User: A loop arginine, touched by both chains of an antibody Fv, marks this site on the ChsH2 rubredoxin-like zinc ribbon domain-containing protein from Patulibacter.

Target: MSTPLRIPICDRCALALWPPRTLCPRCGGGAWREGDGSRGRAEQTTDLTGDGAPRLATVRLDAGPVVIARAPGVAAGDRVTLSLDAGALQADPDPGSHDRG

Starting Fv: VH: EVQLQQSGPELVKPGASVKISCKASGYTFKSNYMNWMKQSPEKSLEWIGEIDIHKGKTTDNQKFKAKATLTVDKSSSTAYMQLKSLTSEDSAVYYCARGAFYYWGQGTSVTVSS VL: DIVLTQSPASLAVSLGQRATISCRASESLGLDGFTALQWYQQKPGQPPKVLIYAGPSRDSGVPARFSGSGSGTDFSLNIHPVEEDDIAMYFCQQFLDMPRTFGGGTKLEIK

The two are predicted to dock like this:
């Protein structure tokens, strides 16, 4: 079962990032809270070759980080919802984000 | 849920000092920094400074450096702010906050009476 | 110190209409994909509550009618449609530098 992406936010300088780190690269702080990382926009997509190979997308999260996610049915420019499914990032198109099936 | 519990309201005379406490409870175990803010009667917010809960090191807004002293008792997860040489300009609500200001105390009203 | 100038100081809006609150910074708050700006709602007798972080990011549980926008030095908080529960003070705040600084606040009322 997938869960909406939660991202670390530095508790000193509010930098949001992915993947998690022990120390904040901006301010050196060592403490983090959770923020919402579940919303973003696909910037680029790539179809990998091979049987069963997934579409990948680069997704800019609303909180700022760019992540790479498995992205079936996603086109560049789409609003997407990010989730973590068995340790892998998944991006799904938001309702009405594009008109192709 | 994370909660920050502040000490109760203070009514004091000019020239006195007060010490406000802020006790953390719940689960912000990894948060290291407690921030302090002043909110004037006109509702403006000003950052007083921050203190590292574990190390006790402070970063102070220079405007408040002579007015406020931040300390911490690590064993009780309690931060303190002492305000000295109080005047009517110090009458305000004071807040503590952690987690990049995601978690706030309920506020402590300080009234400096003539 | 980074100065944040909010406008208007007070805003009266009819239920169901749009409220727009401006926050202007004395220097750019952008950091390579990250915007060092947060928005708060403060209801009477309560501490501030985070609505929007990192520029446009809506916090968990915040209704979709709240949105943040802007970049560089000019930012907006939009509330549409305005509901009675939105009567509050609203503040912007920057995390680019120390001292941390806040906007002067905007009081939202229903007319």
């Amino acid at each position: 079962m997938s869960t909406p992406l939660r991202i670390p936010i530095c508790d000193r300088c509010a930098l949001a990032l992915w993947p998690p780190r022990t120390l904040c690269p901006r301010c050196g702080g060592g403490a983090w809270r959770e923020g919402d990382g579940s919303r973003g926009r696909a910037e680029q997509t790539t179809d990998l070759t091979g049987d069963g190979a997934p579409r990948l997308a680069t997704v800019r999260l609303d909180a700022g980080p760019v992540v790479i996610a498995r992205a079936p049915g996603v086109a560049a420019g789409d609003r997407v919802t990010l989730s973590l499914d068995a340790g892998a990032l998944q991006a799904d198109p938001d309702p009405g984000s594009h008109d192709r099936g | 849920e994370v909660q920050l519990q502040q000490s109760g309201p203070e009514l004091v005379k000019p020239g006195a000092s007060v010490k406000i406490s802020c006790k953390a409870s719940g689960y912000t175990f990894k948060s290291n920094y407690m921030n302090w803010m002043k909110q004037s009667p006109e509702k403006s917010l000003e950052w007083i400074g921050e203190i590292d809960i574990h190390k006790g090191k402070t970063t102070d807004n220079q405007k408040f450096k002579a007015k406020a002293t931040l300390t911490v008792d690590k064993s009780s997860s309690t931060a303190y702010m002492q305000l000295k040489s109080l005047t009517s300009e110090d009458s305000a609500v004071y807040y503590c906050a952690r987690g990049a200001f995601y978690y706030w105390g309920q506020g402590t009203s300080v009234t400096v009476s003539s | 110190d980074i100065v944040l100038t909010q406008s208007p100081a007070s805003l009266a809006v009819s239920l169901g209409q749009r409220a727009t609150i401006s926050c202007r910074a004395s220097e750019s708050l952008g950091l390579d994909g990250f915007t060092a700006l947060q928005w708060y709602q403060q209801k009477p007798g309560q501490p501030p509550k985070v609505l929007i972080y990192a520029g446009p990011s809506r916090d968990s549980g915040v209704p979709a009618r709240f949105s943040g926008s802007g970049s560089g030095t000019d930012f907006s908080l939009n509330i549409h449609p305005v509901e009675e529960d939105d009567i509050a003070m609203y503040f912007c705040q920057q995390f680019l530098d120390m001292p941390r600084t806040f906007g002067g606040g905007t009081k939202l009322e229903i007319k």

Model: That is R12. Heavy and light chain residues carry H: and L:, target residues have no prefix, and numbering is sequential along each chain. All structures and binding effects here are computed, not measured.

User: Round 1 combines H:Y33H, H:A100S and L:F34Y. Does this variant retain less affinity than the parent sequence?

Model: Yes, far less is predicted. In the parent, H:Y33 rests against R12, H:A100 against D11 and A14, and L:F34 against A14 and L15. The variant has no reliable pose, and no single mutation can be blamed.

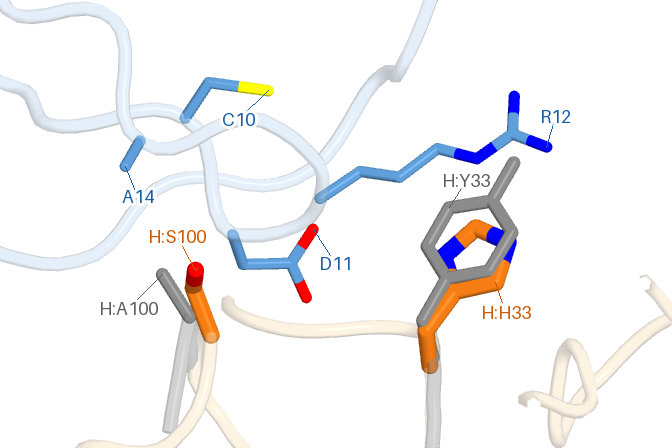
H:A100S and H:Y33H overlaid on the parent pose near D11, R12 and A14, with old side chains gray, new ones orange and target residues blue. Throughout, dashed lines are the polar contacts of just the one model drawn; only those that persist from model to model count as bonds in the text.

User: Tell me if L:R100M compromises binding.

Model: Yes, predicted binding is compromised. This CDR-L3 arginine hydrogen-bonds to the R12 backbone. The new contacts are uncertain, but methionine's side chain cannot donate that bond.

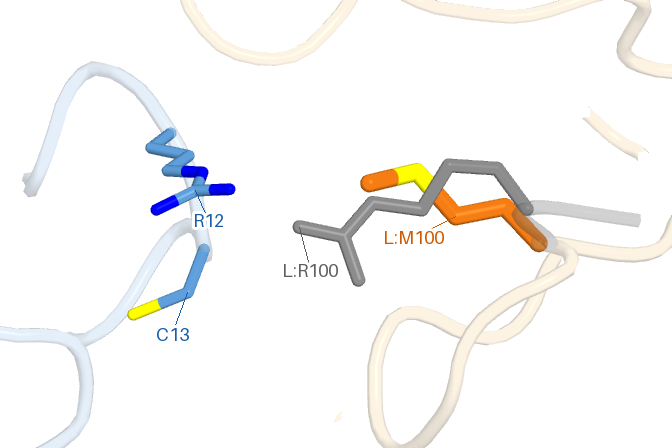
L:R100M beside R12 and C13.

User: Does L:R100F make the association less stable?

Model: Yes, it is modelled as less stable, with no dependable pose. Phenylalanine also lacks a donor for the R12 backbone, and bulk apparently cannot compensate.

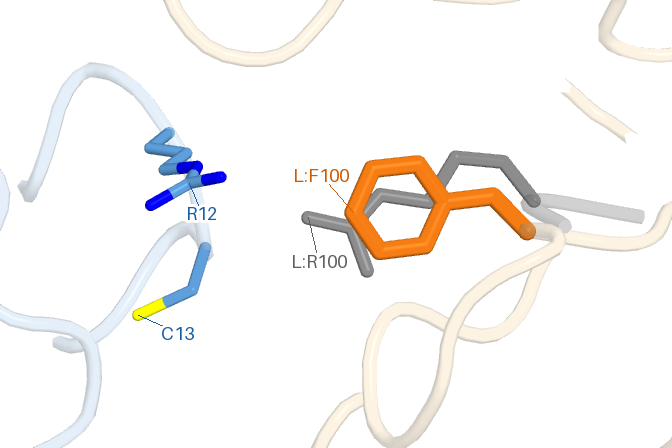
L:R100F beside R12 and C13.

User: Does H:A100R retain less affinity?

Model: Yes, far less is expected. This CDR-H3 alanine lies against D11 and A14, bonding backbone to backbone with D11. The variant's placement is unresolved; arginine is probably too large for so close an approach.

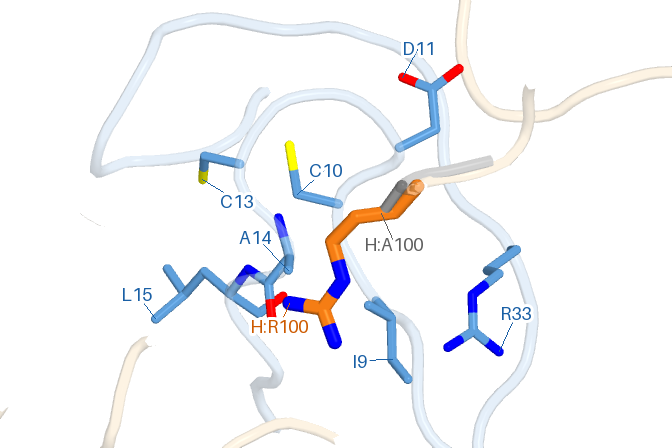
H:A100R overlaid on the parent pose near D11, A14 and R33.

User: Tell me if L:R100E compromises binding.

Model: Yes, severely in the prediction, which finds no trustworthy pose. Glutamate removes the donor and may repel the R12 backbone carbonyl, which would explain a greater loss than with neutral replacements.

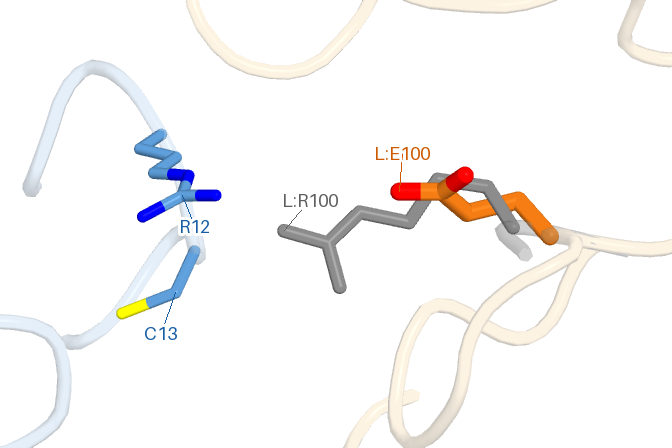
L:R100E beside R12 and C13.

User: Do H:Y102D, L:R58W and L:L96S together make the association less stable?

Model: Yes, much less stable in the model. Originally H:Y102 leans on R33, while the L:R58 and L:L96 backbones bond to R39 and R26. Tryptophan removes a like charge near R39, but with the new pose uncertain, the effects cannot be separated.

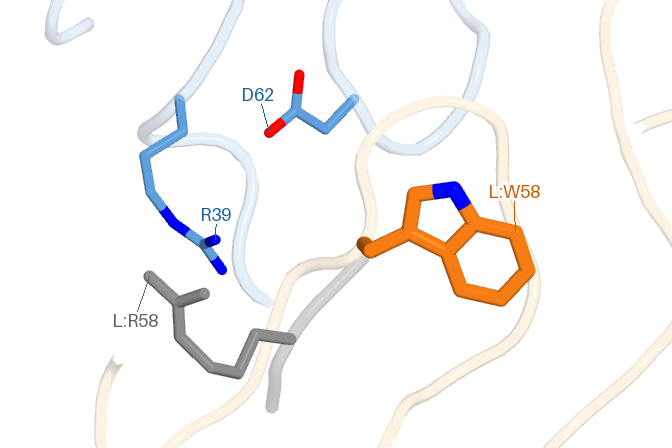
L:R58W overlaid on the parent pose near R39 and D62.

User: Does L:F95G retain less affinity?

Model: Yes, predicted affinity falls, and the pose is unclear. The CDR-L3 ring covers C13 and A14 while its backbone bonds to R26. Glycine removes that cover and may loosen the loop.

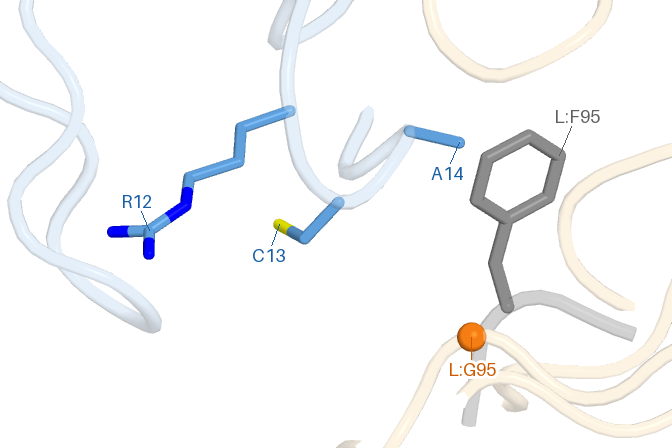
L:F95G beside R12, C13 and A14.

User: Tell me if H:A100S, H:Y102V and L:F34Y together compromise binding.

Model: Yes, predicted binding suffers badly, with no settled pose. These positions normally meet D11, R33 and the A14–L15 patch. H:A100S and L:F34Y also appear in round 1, but neither round isolates them.

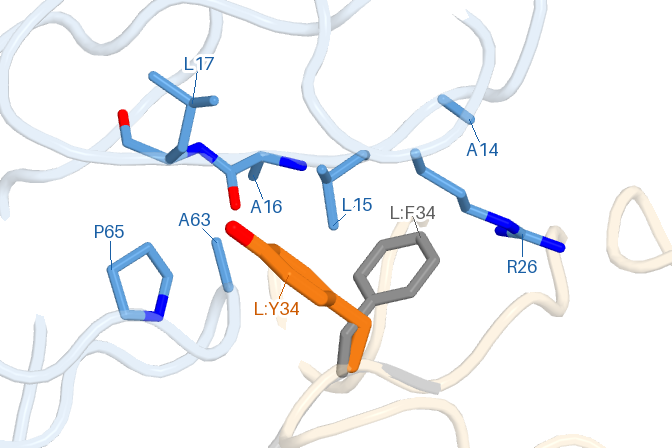
L:F34Y overlaid on the parent pose near A14 and L15.

User: Does H:Y102G make the association less stable?

Model: Yes, the computed drop is large. The variant cannot be placed reliably, but glycine leaves no side chain for R33 to lie against, and aromatic rings suit arginine's flat, charged end.

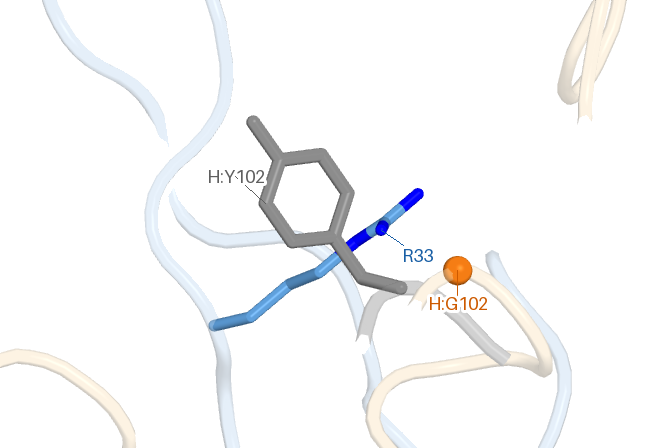
H:Y102G beside R33.

User: Does H:Y102F retain less affinity?

Model: Yes, less is predicted, though the loss is smaller than with glycine and the pose remains doubtful. Keeping the ring probably helps. The hydroxyl seems to matter too, although the parent's contact with R33 doesn't show why.

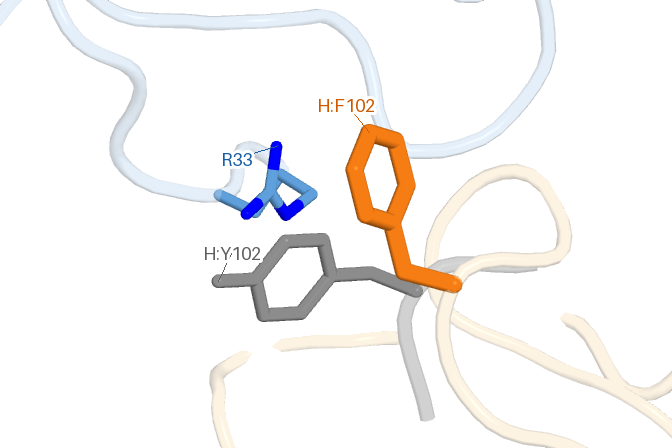
H:Y102F beside R33.

User: Tell me if L:G33F compromises binding.

Model: No, predicted binding is about the same, so the parent stays. This CDR-L1 glycine only grazes R60 and G64. Phenylalanine also brushes P65 and V66, apparently too lightly to help.

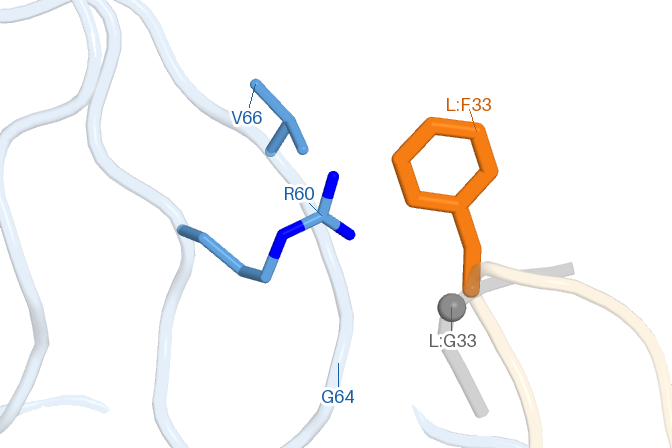
L:G33F near R60, G64 and V66.

User: Does H:S31D make the association less stable?

Model: Yes, far less stable in the model, without a credible pose. This CDR-H1 serine hydrogen-bonds to D11, so aspartate likely replaces an attraction with repulsion between acids.

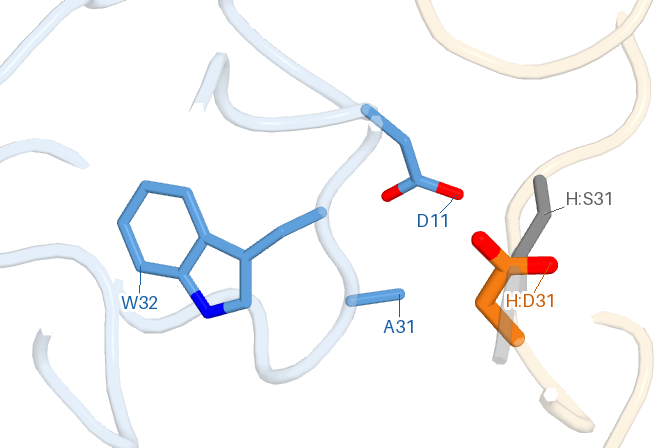
H:S31D overlaid on the parent pose near D11, A31 and W32.

User: Does H:A100N retain less affinity?

Model: Yes, much less is expected, and its contacts are undetermined. Like arginine, asparagine may crowd D11 and A14 and disrupt the backbone pairing.

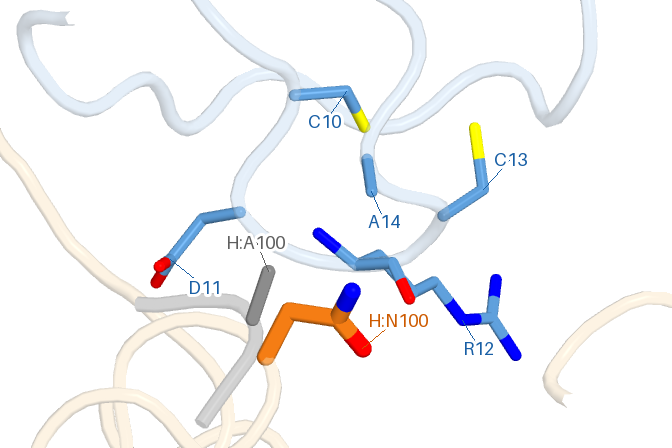
H:A100N near C10, D11 and A14.

User: Tell me if H:A100S alone compromises binding.

Model: It doesn't; it strengthens predicted binding and enters the parent sequence. Serine keeps the D11 backbone bond and A14 contact while adding a hydrogen bond to the C10 backbone. It seems small enough to fit, and the losses in rounds 1 and 8 presumably involve its companion mutations.

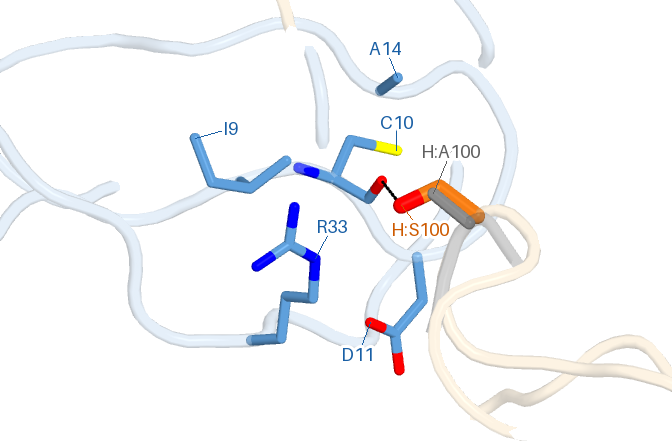
H:A100S near C10, D11 and A14.

User: Does H:N32H make the association less stable?

Model: No, it becomes more stable in the model, and the mutation is kept. In the current parent, this CDR-H1 asparagine only skims D11. Histidine hydrogen-bonds to it and presses against D11 and A31, while H:S100 gains further bonding to D11. The ring plausibly supplies both a donor and a packing surface.

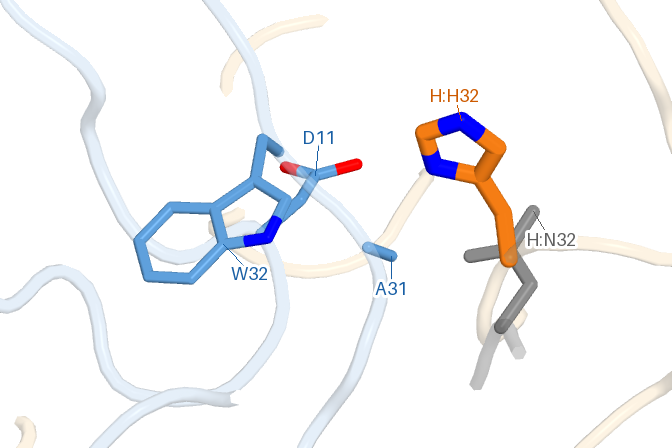
H:N32H near D11, A31 and W32.

User: Does the variant with L:L31Y, L:D32E and L:L96G retain less affinity?

Model: No, it is predicted to hold more, and all three carry forward. L:Y31 keeps leucine's R26 contact and also reaches L15. L:E32 stays peripheral, brushing G64 as well as R60, and L:G96 preserves the backbone bond to R26. Tyrosine's broader coverage may help, but the credit belongs to the set.

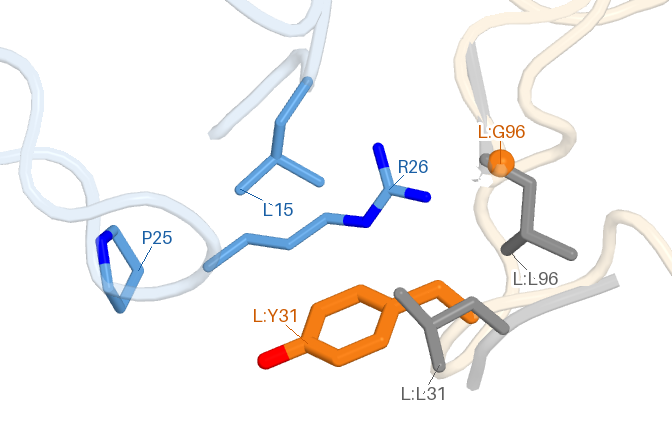
L:L31Y and L:L96G near L15, P25 and R26.

User: Tell me if H:Y33H compromises binding.

Model: Yes, predicted binding drops sharply, with no convincing pose. The parent's tyrosine now spans R12 and A31, which the smaller, more polar histidine probably covers poorly. This may also contribute to round 1's loss.

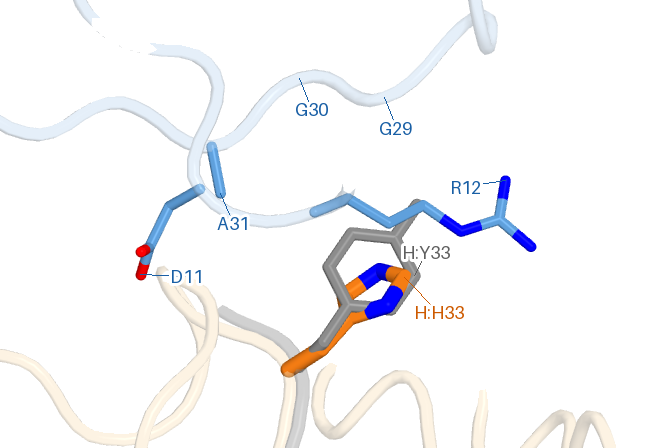
H:Y33H overlaid on the parent pose near R12, G29 and A31.

User: Does L:S57V make the association less stable?

Model: No, computed stability rises, and valine is kept. The CDR-L2 serine touches A63 and hydrogen-bonds to its backbone. Valine gives up that bond but nestles against both D62 and A63, suggesting that packing is worth more here.

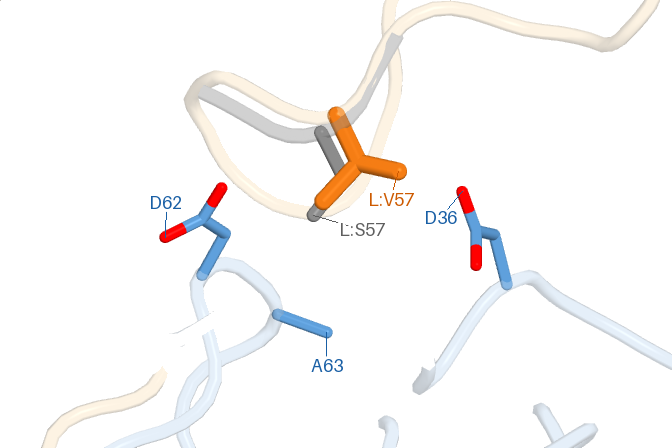
L:S57V near D36, D62 and A63.

User: Which design is best overall, and what does this target want?

Model: The best carries H:N32H, H:A100S, L:L31Y, L:D32E, L:S57V and L:L96G. It is predicted to bind far better than the start, with a confidently modelled interface.

Final Fv: VH: EVQLQQSGPELVKPGASVKISCKASGYTFKSHYMNWMKQSPEKSLEWIGEIDIHKGKTTDNQKFKAKATLTVDKSSSTAYMQLKSLTSEDSAVYYCARGSFYYWGQGTSVTVSS VL: DIVLTQSPASLAVSLGQRATISCRASESLGYEGFTALQWYQQKPGQPPKVLIYAGPVRDSGVPARFSGSGSGTDFSLNIHPVEEDDIAMYFCQQFGDMPRTFGGGTKLEIK

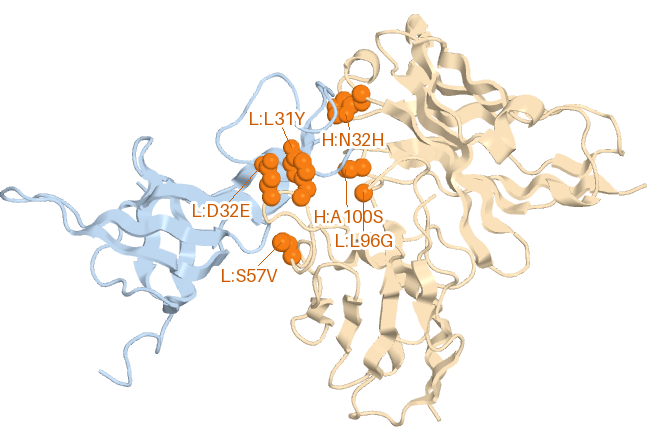
The final complex, with the target pale blue, the binder pale orange and changed side chains as orange spheres.

The predictions favor surrounding D11 with hydrogen-bond donors: histidine at H:32 and a compact serine at H:100, joined in the final model by a salt bridge from H:R98. R12 is held by the H:Y33 ring, a salt bridge from H:E50 and a bond from L:R100 to its backbone.

They also favor tyrosine at H:102 against R33, phenylalanine at L:95 over C13 and A14, and valine at L:57 against D62 and A63. L:F34 and L:Y31 cover L15, though neither is tested alone.

They disfavor acids at H:31 or L:100, nonpolar replacements for L:R100, side chains larger than serine at H:100, and trimming the aromatics at H:33, H:102 or L:95.